Interviewer: The target is a SpoIIAA-like protein from Bacteroidota.

Target sequence: MPNITESYWLSEQQLLVTHISGDITRAEVEYWEDSLHQALAEIPDDTSFKIFINLYGFKATDLDAHKRFRTIVPATLATYGWKVGYVDLFAEEAKGLEIRYTRGIRCTGAAHVHQDDTKIDRYEAEFSSPRERFFTDPETARKWIEGLAM

Starting minibinder: MKKKKMSKKKKALLLKLIAKMKKKGKYAEAVDIVIRFIEGGNKTDKDADDLLDFLSKYYGVDPKLAEQ

A model of the two together, with the target as the first chain:
């Protein structure tokens, strides 16, 4: 089963879809980060977007890859005006996060997916909001984020 | 100076943690992380303590599971 590291800008839905799955090395995490930045670069200036972050099947190969991965979404979305609900889990890293609006672009909602229901149940209970949800099922998550008003 | 290898005590603690998480049928991602940590070799007690803090903080794994 092949690893997945891909990101797409769906302009008609104002939806950024990012997908990382499989046995992912640190290098593949970095490759995925590049794909995410490339998709974000396609967003026109002064545009709002929603993001679908699909980690279904993601298994980093070691702790170093996990640690590299965990900083990417929070750091990236902060540059588009979005503070993830779980930001306080990186108290030291959070001190360095600068909220800004790169090219006037704003993230307005997020859906996160991962297969581990223990993790997802905790994150949904502790860190969700009306505009940010955590799911174990990619289809349910996609439907929710597509229906979320801008 | 050479890095100290993880002690038998610390390794046994991590193996017990795996067993407890599996018995609960929960923490699937954390189980994978600990298994791969042990299999990776060249770990110290400091590395194991950092792992336990990581699991507690990001995955909600109670340290007392390893203590019984």
């Amino acid at each position: 089963m092949p690893n997945i590291t891909e990101s797409y800008w769906l302009s008609e839905q104002q939806l950024l879809v990012t997908h990382i799955s499989g046995d992912i090395t640190r290098a593949e995490v970095e490759y995925w980060e590049d794909s995410l930045h490339q998709a974000l670069a396609e967003i026109p200036d002064d545009t709002s977007f929603k993001i679908f972050i699909n980690l279904y099947g993601f298994k980093a190969t070691d702790l170093d890859a996990h640690k590299r991965f965990r900083t990417i979404v929070p750091a990236t979305l902060a540059t588009y005006g979005w503070k993830v609900g779980y930001v306080d889990l990186f108290a030291e890293e959070a001190k360095g996060l600068e909220i800004r609006y790169t090219r006037g672009i704003r993230c307005t909602g997020a859906a996160h997916v991962h297969q581990d229901d223990t993790k997802i149940d905790r994150y949904e209970a502790e860190f969700s909001s009306p505009r940010e949800r955590f799911f174990t099922d990619p289809e349910t998550a996609r439907k929710w984020i597509e229906g979320l008003a801008m | 100076m050479k890095k100290k290898k993880m002690s038998k005590k610390k390794k046994a603690l991590l193996l017990k943690l795996i067993a407890k998480m599996k018995k609960k049928g929960k923490y699937a991602e954390a189980v994978d992380i600990v298994i791969r940590f042990i299999e990776g070799g060249n770990k110290t007690d400091k590395d194991a303590d950092d792992l336990l803090d990581f699991l507690s903080k990001y995955y909600g794994v109670d340290p007392k599971l390893a203590e019984q």

Designer: All structures and binding effects here are predictions; none of these binders has been made or tested.

Interviewer: The first variant carries A28M and K57V. Binder A28 grazes target D116, while K57 rests on target L89 and hydrogen-bonds to it and R122. Does binding improve?

Designer: No, predicted binding is on a par, so the start remains the working design. The variant has no reliable pose to explain why.

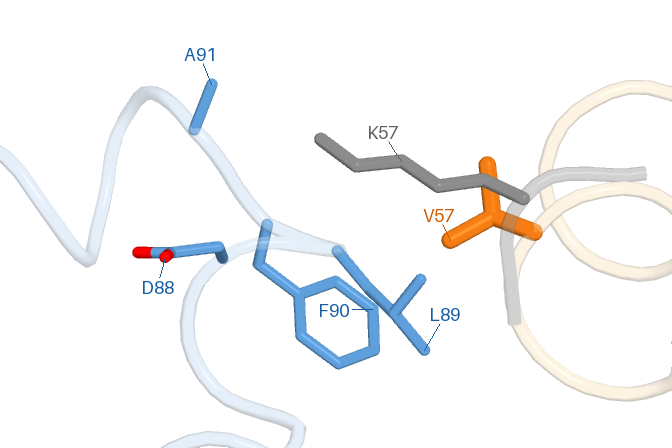
K57V near target L89 and F90, with the old side chain gray, the new one orange and target residues blue. Only one of the repeated predictions is pictured each time, with dashes for its possible hydrogen bonds; the text goes by what most predictions agree on, which may be fewer bonds.

Interviewer: Take Y27L with A30I. Binder Y27 lies against target T118 and bonds to it through its backbone; A30 brushes target D116. Stronger, weaker or unchanged?

Designer: Weaker, by prediction. The placement is uncertain, but losing the ring or crowding position 30 could be responsible.

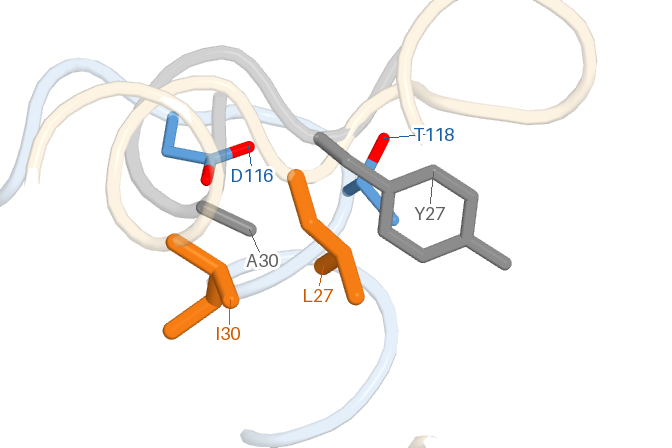
Y27L and A30I with target D116 and T118.

Interviewer: What do A28I and R36E do to affinity? A28 skims target D116. R36 forms a salt bridge with target D23, bonds to the K59 and A60 backbone, and touches T61.

Designer: They lower computed affinity. No clear pose emerges, though glutamate might be repelled by target D23.

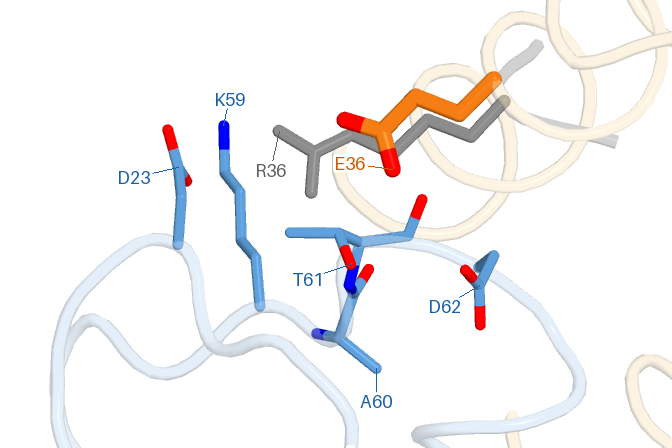
R36E with target D23, K59 and T61.

Interviewer: Now E29P, R36L and Y58E. E29 sits against target H66, H114 and D116 and pairs with K119. R36 pairs with target D23, and Y58 lies on target R70, L89 and F90. Is binding better?

Designer: No, it is predicted to decline, with no dependable structure. Proline removes a backbone hydrogen-bond donor, and glutamate seems ill suited to a greasy patch, but the effects are inseparable.

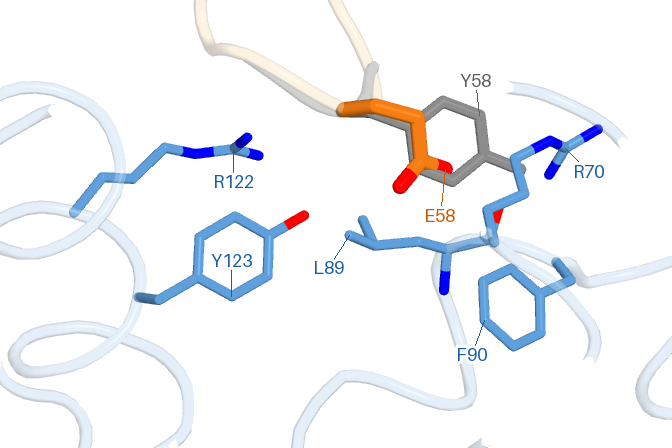
Y58E, overlaid on the earlier pose, with target R70, L89 and F90.

Interviewer: How would you classify D32Q with R36Y? The old residues form salt bridges with target K59 and D23, respectively.

Designer: As a weaker predicted binder. Its pose is unresolved; giving up both charge pairs may be the cost.

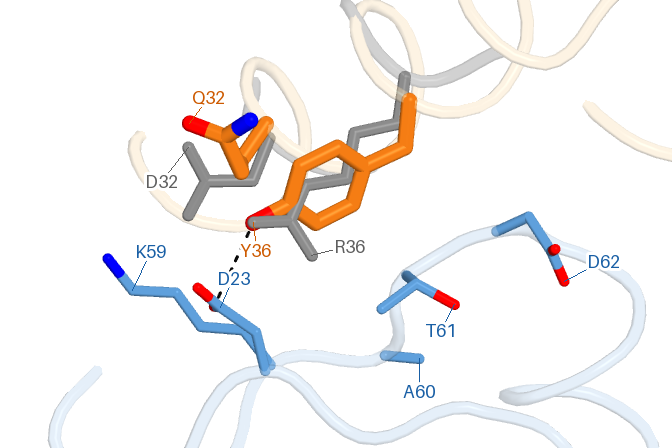
R36Y and D32Q with target D23, K59 and T61.

Interviewer: How do Y27W and A28R affect affinity? Y27 leans on target T118, and A28 just reaches D116.

Designer: Predicted affinity holds steady, so neither is kept. W27 preserves the T118 contacts, and R28 only skims target Q115, D116 and D117, apparently adding little. Elsewhere, R36 loses its bond to target K59, and K57 leaves target L89.

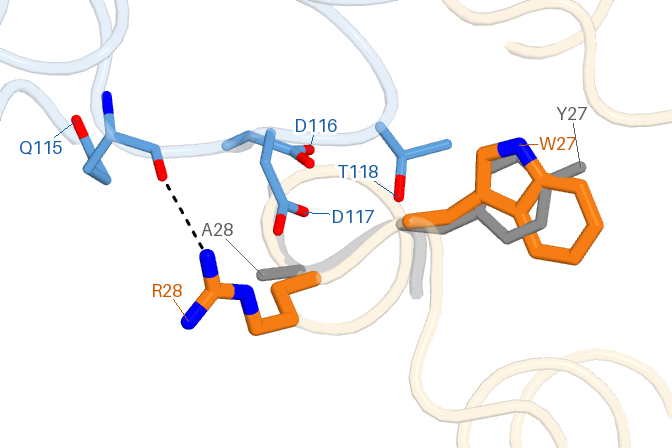
Y27W and A28R with target Q115 through T118.

Interviewer: Next are Y58F and Y59F. Y58 covers target R70, L89 and F90, hydrogen-bonding to the L89 backbone and, through its own backbone, to R122 and Y123. Y59 rests on target K119. Does binding improve?

Designer: Yes, greatly in the prediction, and this becomes the working design. Both rings keep their packing, and only the bond from position 58 to target L89 goes. Perhaps these surroundings prefer rings without hydroxyls, which are costly to bury, though neither mutation is isolated.

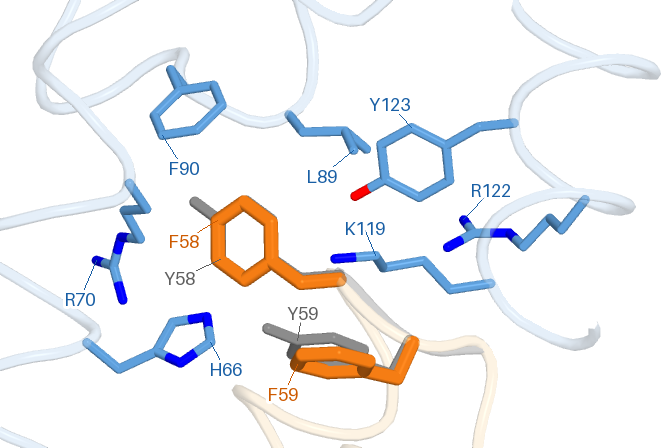
Y58F and Y59F with target R70, L89, F90 and K119.

Interviewer: Sort A28S with F59V: stronger, weaker or no change? A28 grazes target D116, and F59 lies on K119.

Designer: Weaker, as modelled. S28 gains a backbone bond to target D116, but V59 trades K119 for a faint touch on R122. Binder K57 also loses target L89, and F58 its bond to R122. Valine is probably too short to replace the ring.

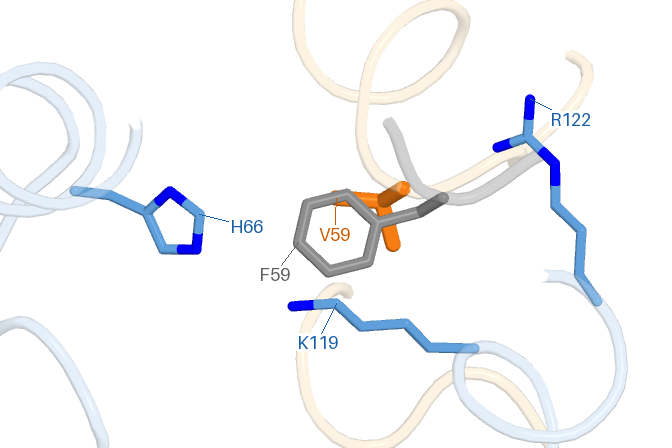
F59V with target H66, K119 and R122.

Interviewer: What about the affinity of A28Q, E29I and K57N? A28 borders target D116, E29 bonds to target H114 and K119, and K57 contacts target L89 and R122.

Designer: Computed affinity falls sharply. There is no trustworthy pose, but isoleucine cannot make glutamate's polar side-chain bonds, which may matter.

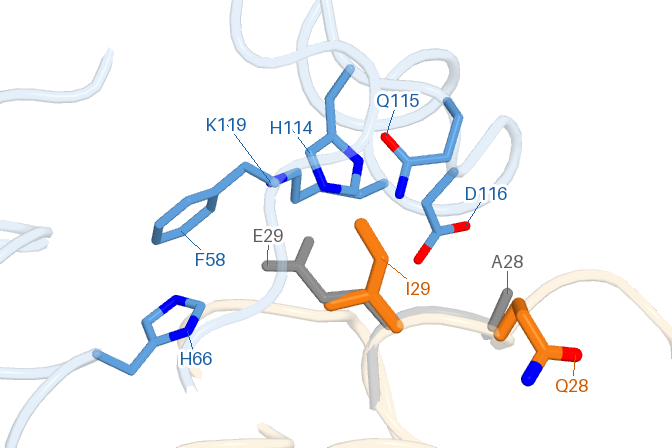
E29I and A28Q, overlaid on the earlier pose, with target H114, D116 and K119.

Interviewer: Does R36Y with F58Y bind better? R36 meets target D23, A60 and T61; F58 meets target R70, L89 and F90.

Designer: No, predicted binding declines. Y36 spreads along target A60 through L63 but loses the salt bridge. Y58 regains its bond to target L89 yet leaves R70, and binder F54 leaves target K67. That fits a preference for phenylalanine at 58, although R36Y could also be responsible.

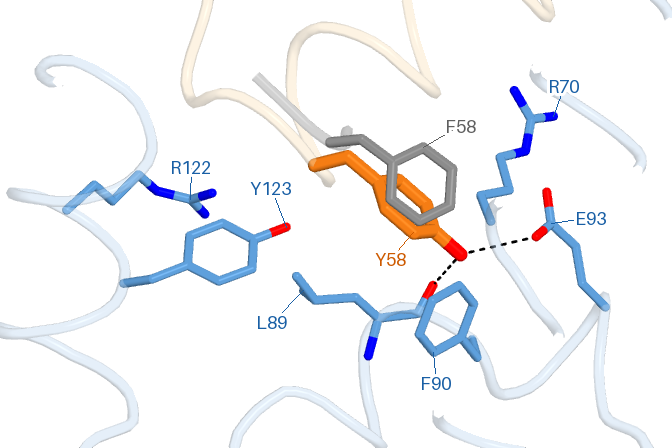
F58Y with target R70, L89 and F90.

Interviewer: Where do Y27L and F54L fall? Y27 touches target T118, while F54 nestles among target L63, H66, K67 and R70.

Designer: Much weaker, by prediction, and without a settled pose. Leucine may not cover the surfaces those flat rings do.

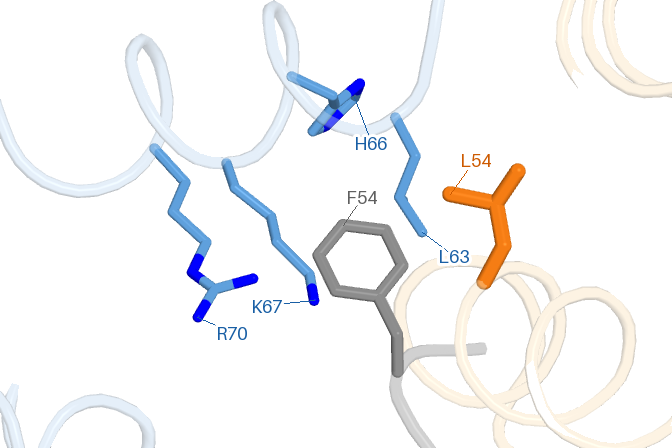
F54L, overlaid on the earlier pose, with target L63, H66, K67 and R70.

Interviewer: What happens to affinity with E29L, F54W and F58L? E29 pairs with target K119, F54 lies against the target helix around K67, and F58 against target L89 and F90.

Designer: It drops steeply in the prediction. With the pose uncertain, the lost charge, the bulkier ring at 54 and the missing ring at 58 are all suspects.

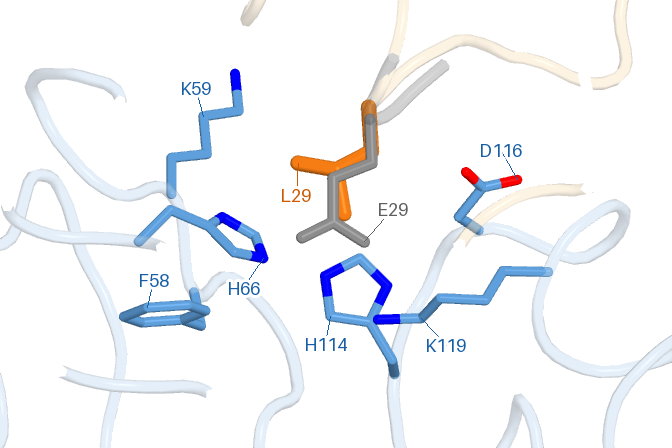
E29L, overlaid on the earlier pose, with target H66, H114 and K119.

Interviewer: Consider R36K, L51A and K57F. The old residues contact target D23, L63 and L89, respectively, among others. Is binding improved?

Designer: No, it is computed to be far worse. Keeping a positive charge at 36 does not protect this combination, and no credible structure shows the cause.

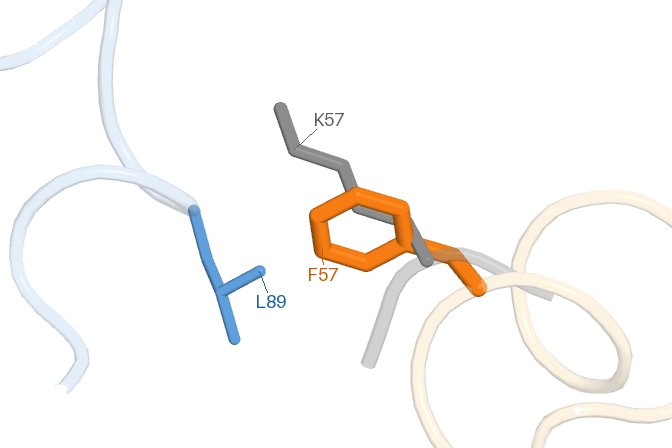
K57F, overlaid on the earlier pose, with target L89.

Interviewer: Stronger, weaker or unchanged for Y27H, A28N and E29Q? This stretch runs along target T118 and D116, with E29 also reaching H114 and K119.

Designer: Far weaker, as predicted, with no firm placement. Glutamine keeps glutamate's shape without its charge, hinting that the salt bridge to target K119 matters, though two neighbours change too.

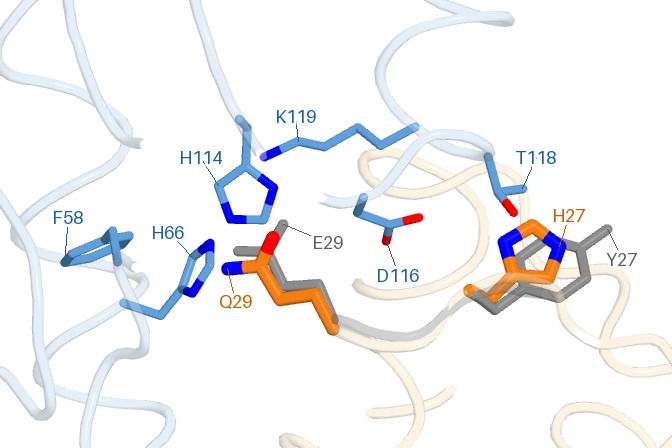
E29Q and Y27H, overlaid on the earlier pose, with target H114, T118 and K119.

Interviewer: What do F54L and F58V do to affinity? Those rings cover the target from L63 and R70 across to L89 and F90.

Designer: They lower modelled affinity greatly. The pose is doubtful, but smaller side chains would plausibly leave that surface underfilled.

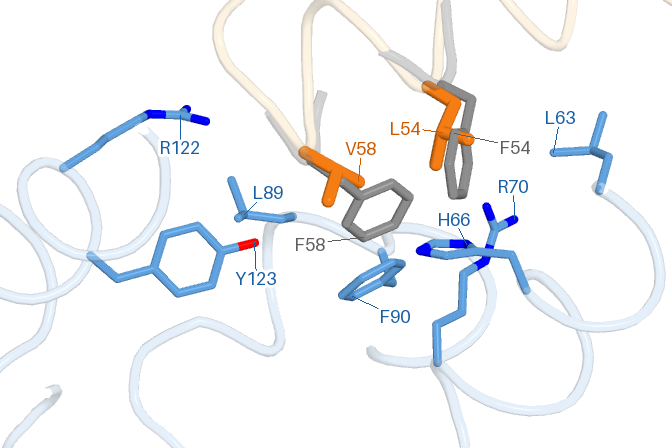
F58V and F54L with target L63, R70, L89 and F90.

Interviewer: Now L13F, D50E and F54Y. Binder L13 and D50 have no stable target contact; F54 touches target L63, H66, K67 and R70. Does binding improve?

Designer: Yes, predicted binding improves, and all three enter the working design. Y54 keeps the packing and adds hydrogen bonds to target H66 and R70. E50 just reaches target K67, while F13 stays off the interface. The hydroxyl likely suits these polar neighbours, but its share is not isolated.

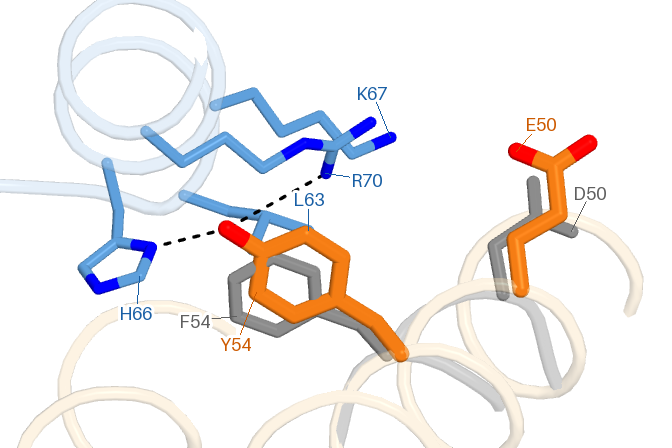
F54Y and D50E with target L63, H66, K67 and R70.

Interviewer: How do you sort I33L with R36F? I33 rests on target H66, and R36 engages target D23, A60 and T61.

Designer: A much stronger predicted binder, and the new working design. L33 moves onto target D62 and L63, and F36 lies on target D23, K59 and T61. A28 settles against target D116, while E50 gains L63 and a salt bridge to K67. L51 leaves target L63, and K57 and F58 lose bonds to target L89 and Y123. Better overall packing may outweigh arginine's lost salt bridge. Tyrosine at 36 fares poorly in other combinations, so a ring alone may not suffice.

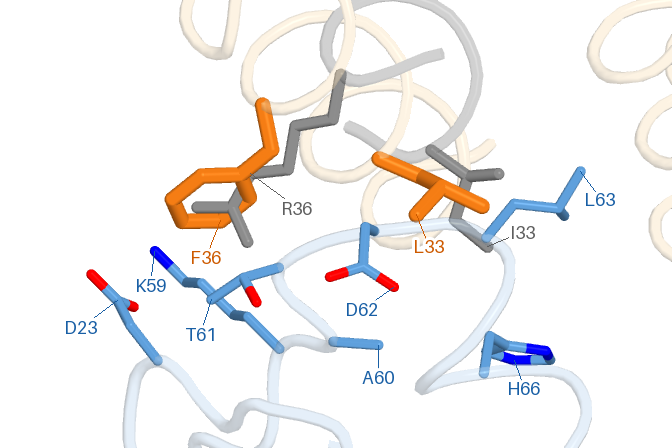
R36F and I33L with target D23, K59, T61 and L63.

Interviewer: What do A30N and D32N do to affinity? A30 brushes target D116, and D32 now rests on target K59.

Designer: Predicted affinity plunges, leaving no convincing pose. Position 30 may lack room, or target K59 may prefer an acidic neighbour.

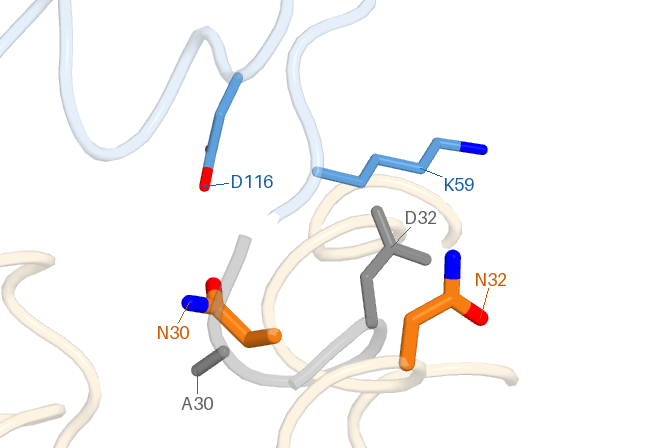
D32N and A30N with target K59 and D116.

Interviewer: Which design is best overall?

Designer: The one carrying L13F, I33L, R36F, D50E, F54Y, Y58F and Y59F. It is predicted to bind far better than the start, with a confidently modelled interface.

Its sequence: MKKKKMSKKKKAFLLKLIAKMKKKGKYAEAVDLVIFFIEGGNKTDKDADELLDYLSKFFGVDPKLAEQ

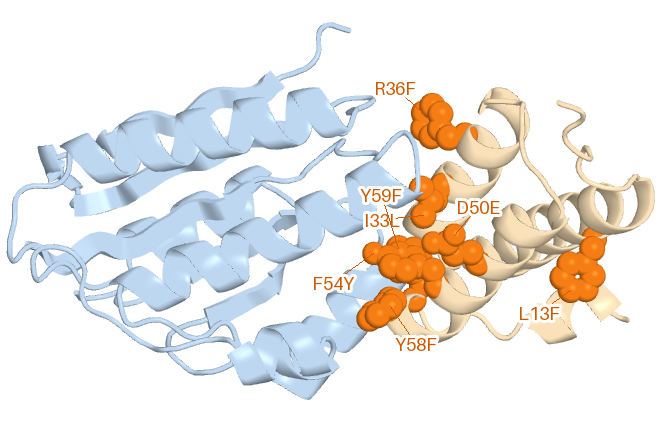
The final complex, with the target pale blue, the binder pale orange and changed side chains as orange spheres.

Interviewer: What does this target want from a binder?

Designer: The predictions favor aromatic rings on the binder's third helix: Y54 hydrogen-bonding to target H66 and R70, F58 on target R70 and F90, and F59, which ends up on target H66. On the second helix, they favor L33 and F36 against the target surface around T61 and L63. Acidic E29 and E50 pair with target K119 and K67, D32 sits by target K59, and a ring at 27 covers target T118.

They disfavor smaller aliphatic residues at 27, 54, 58 and 59, removing the charge at 29 or 32, and enlarging A30. Every variant changes several residues, so each preference is an inference from combinations.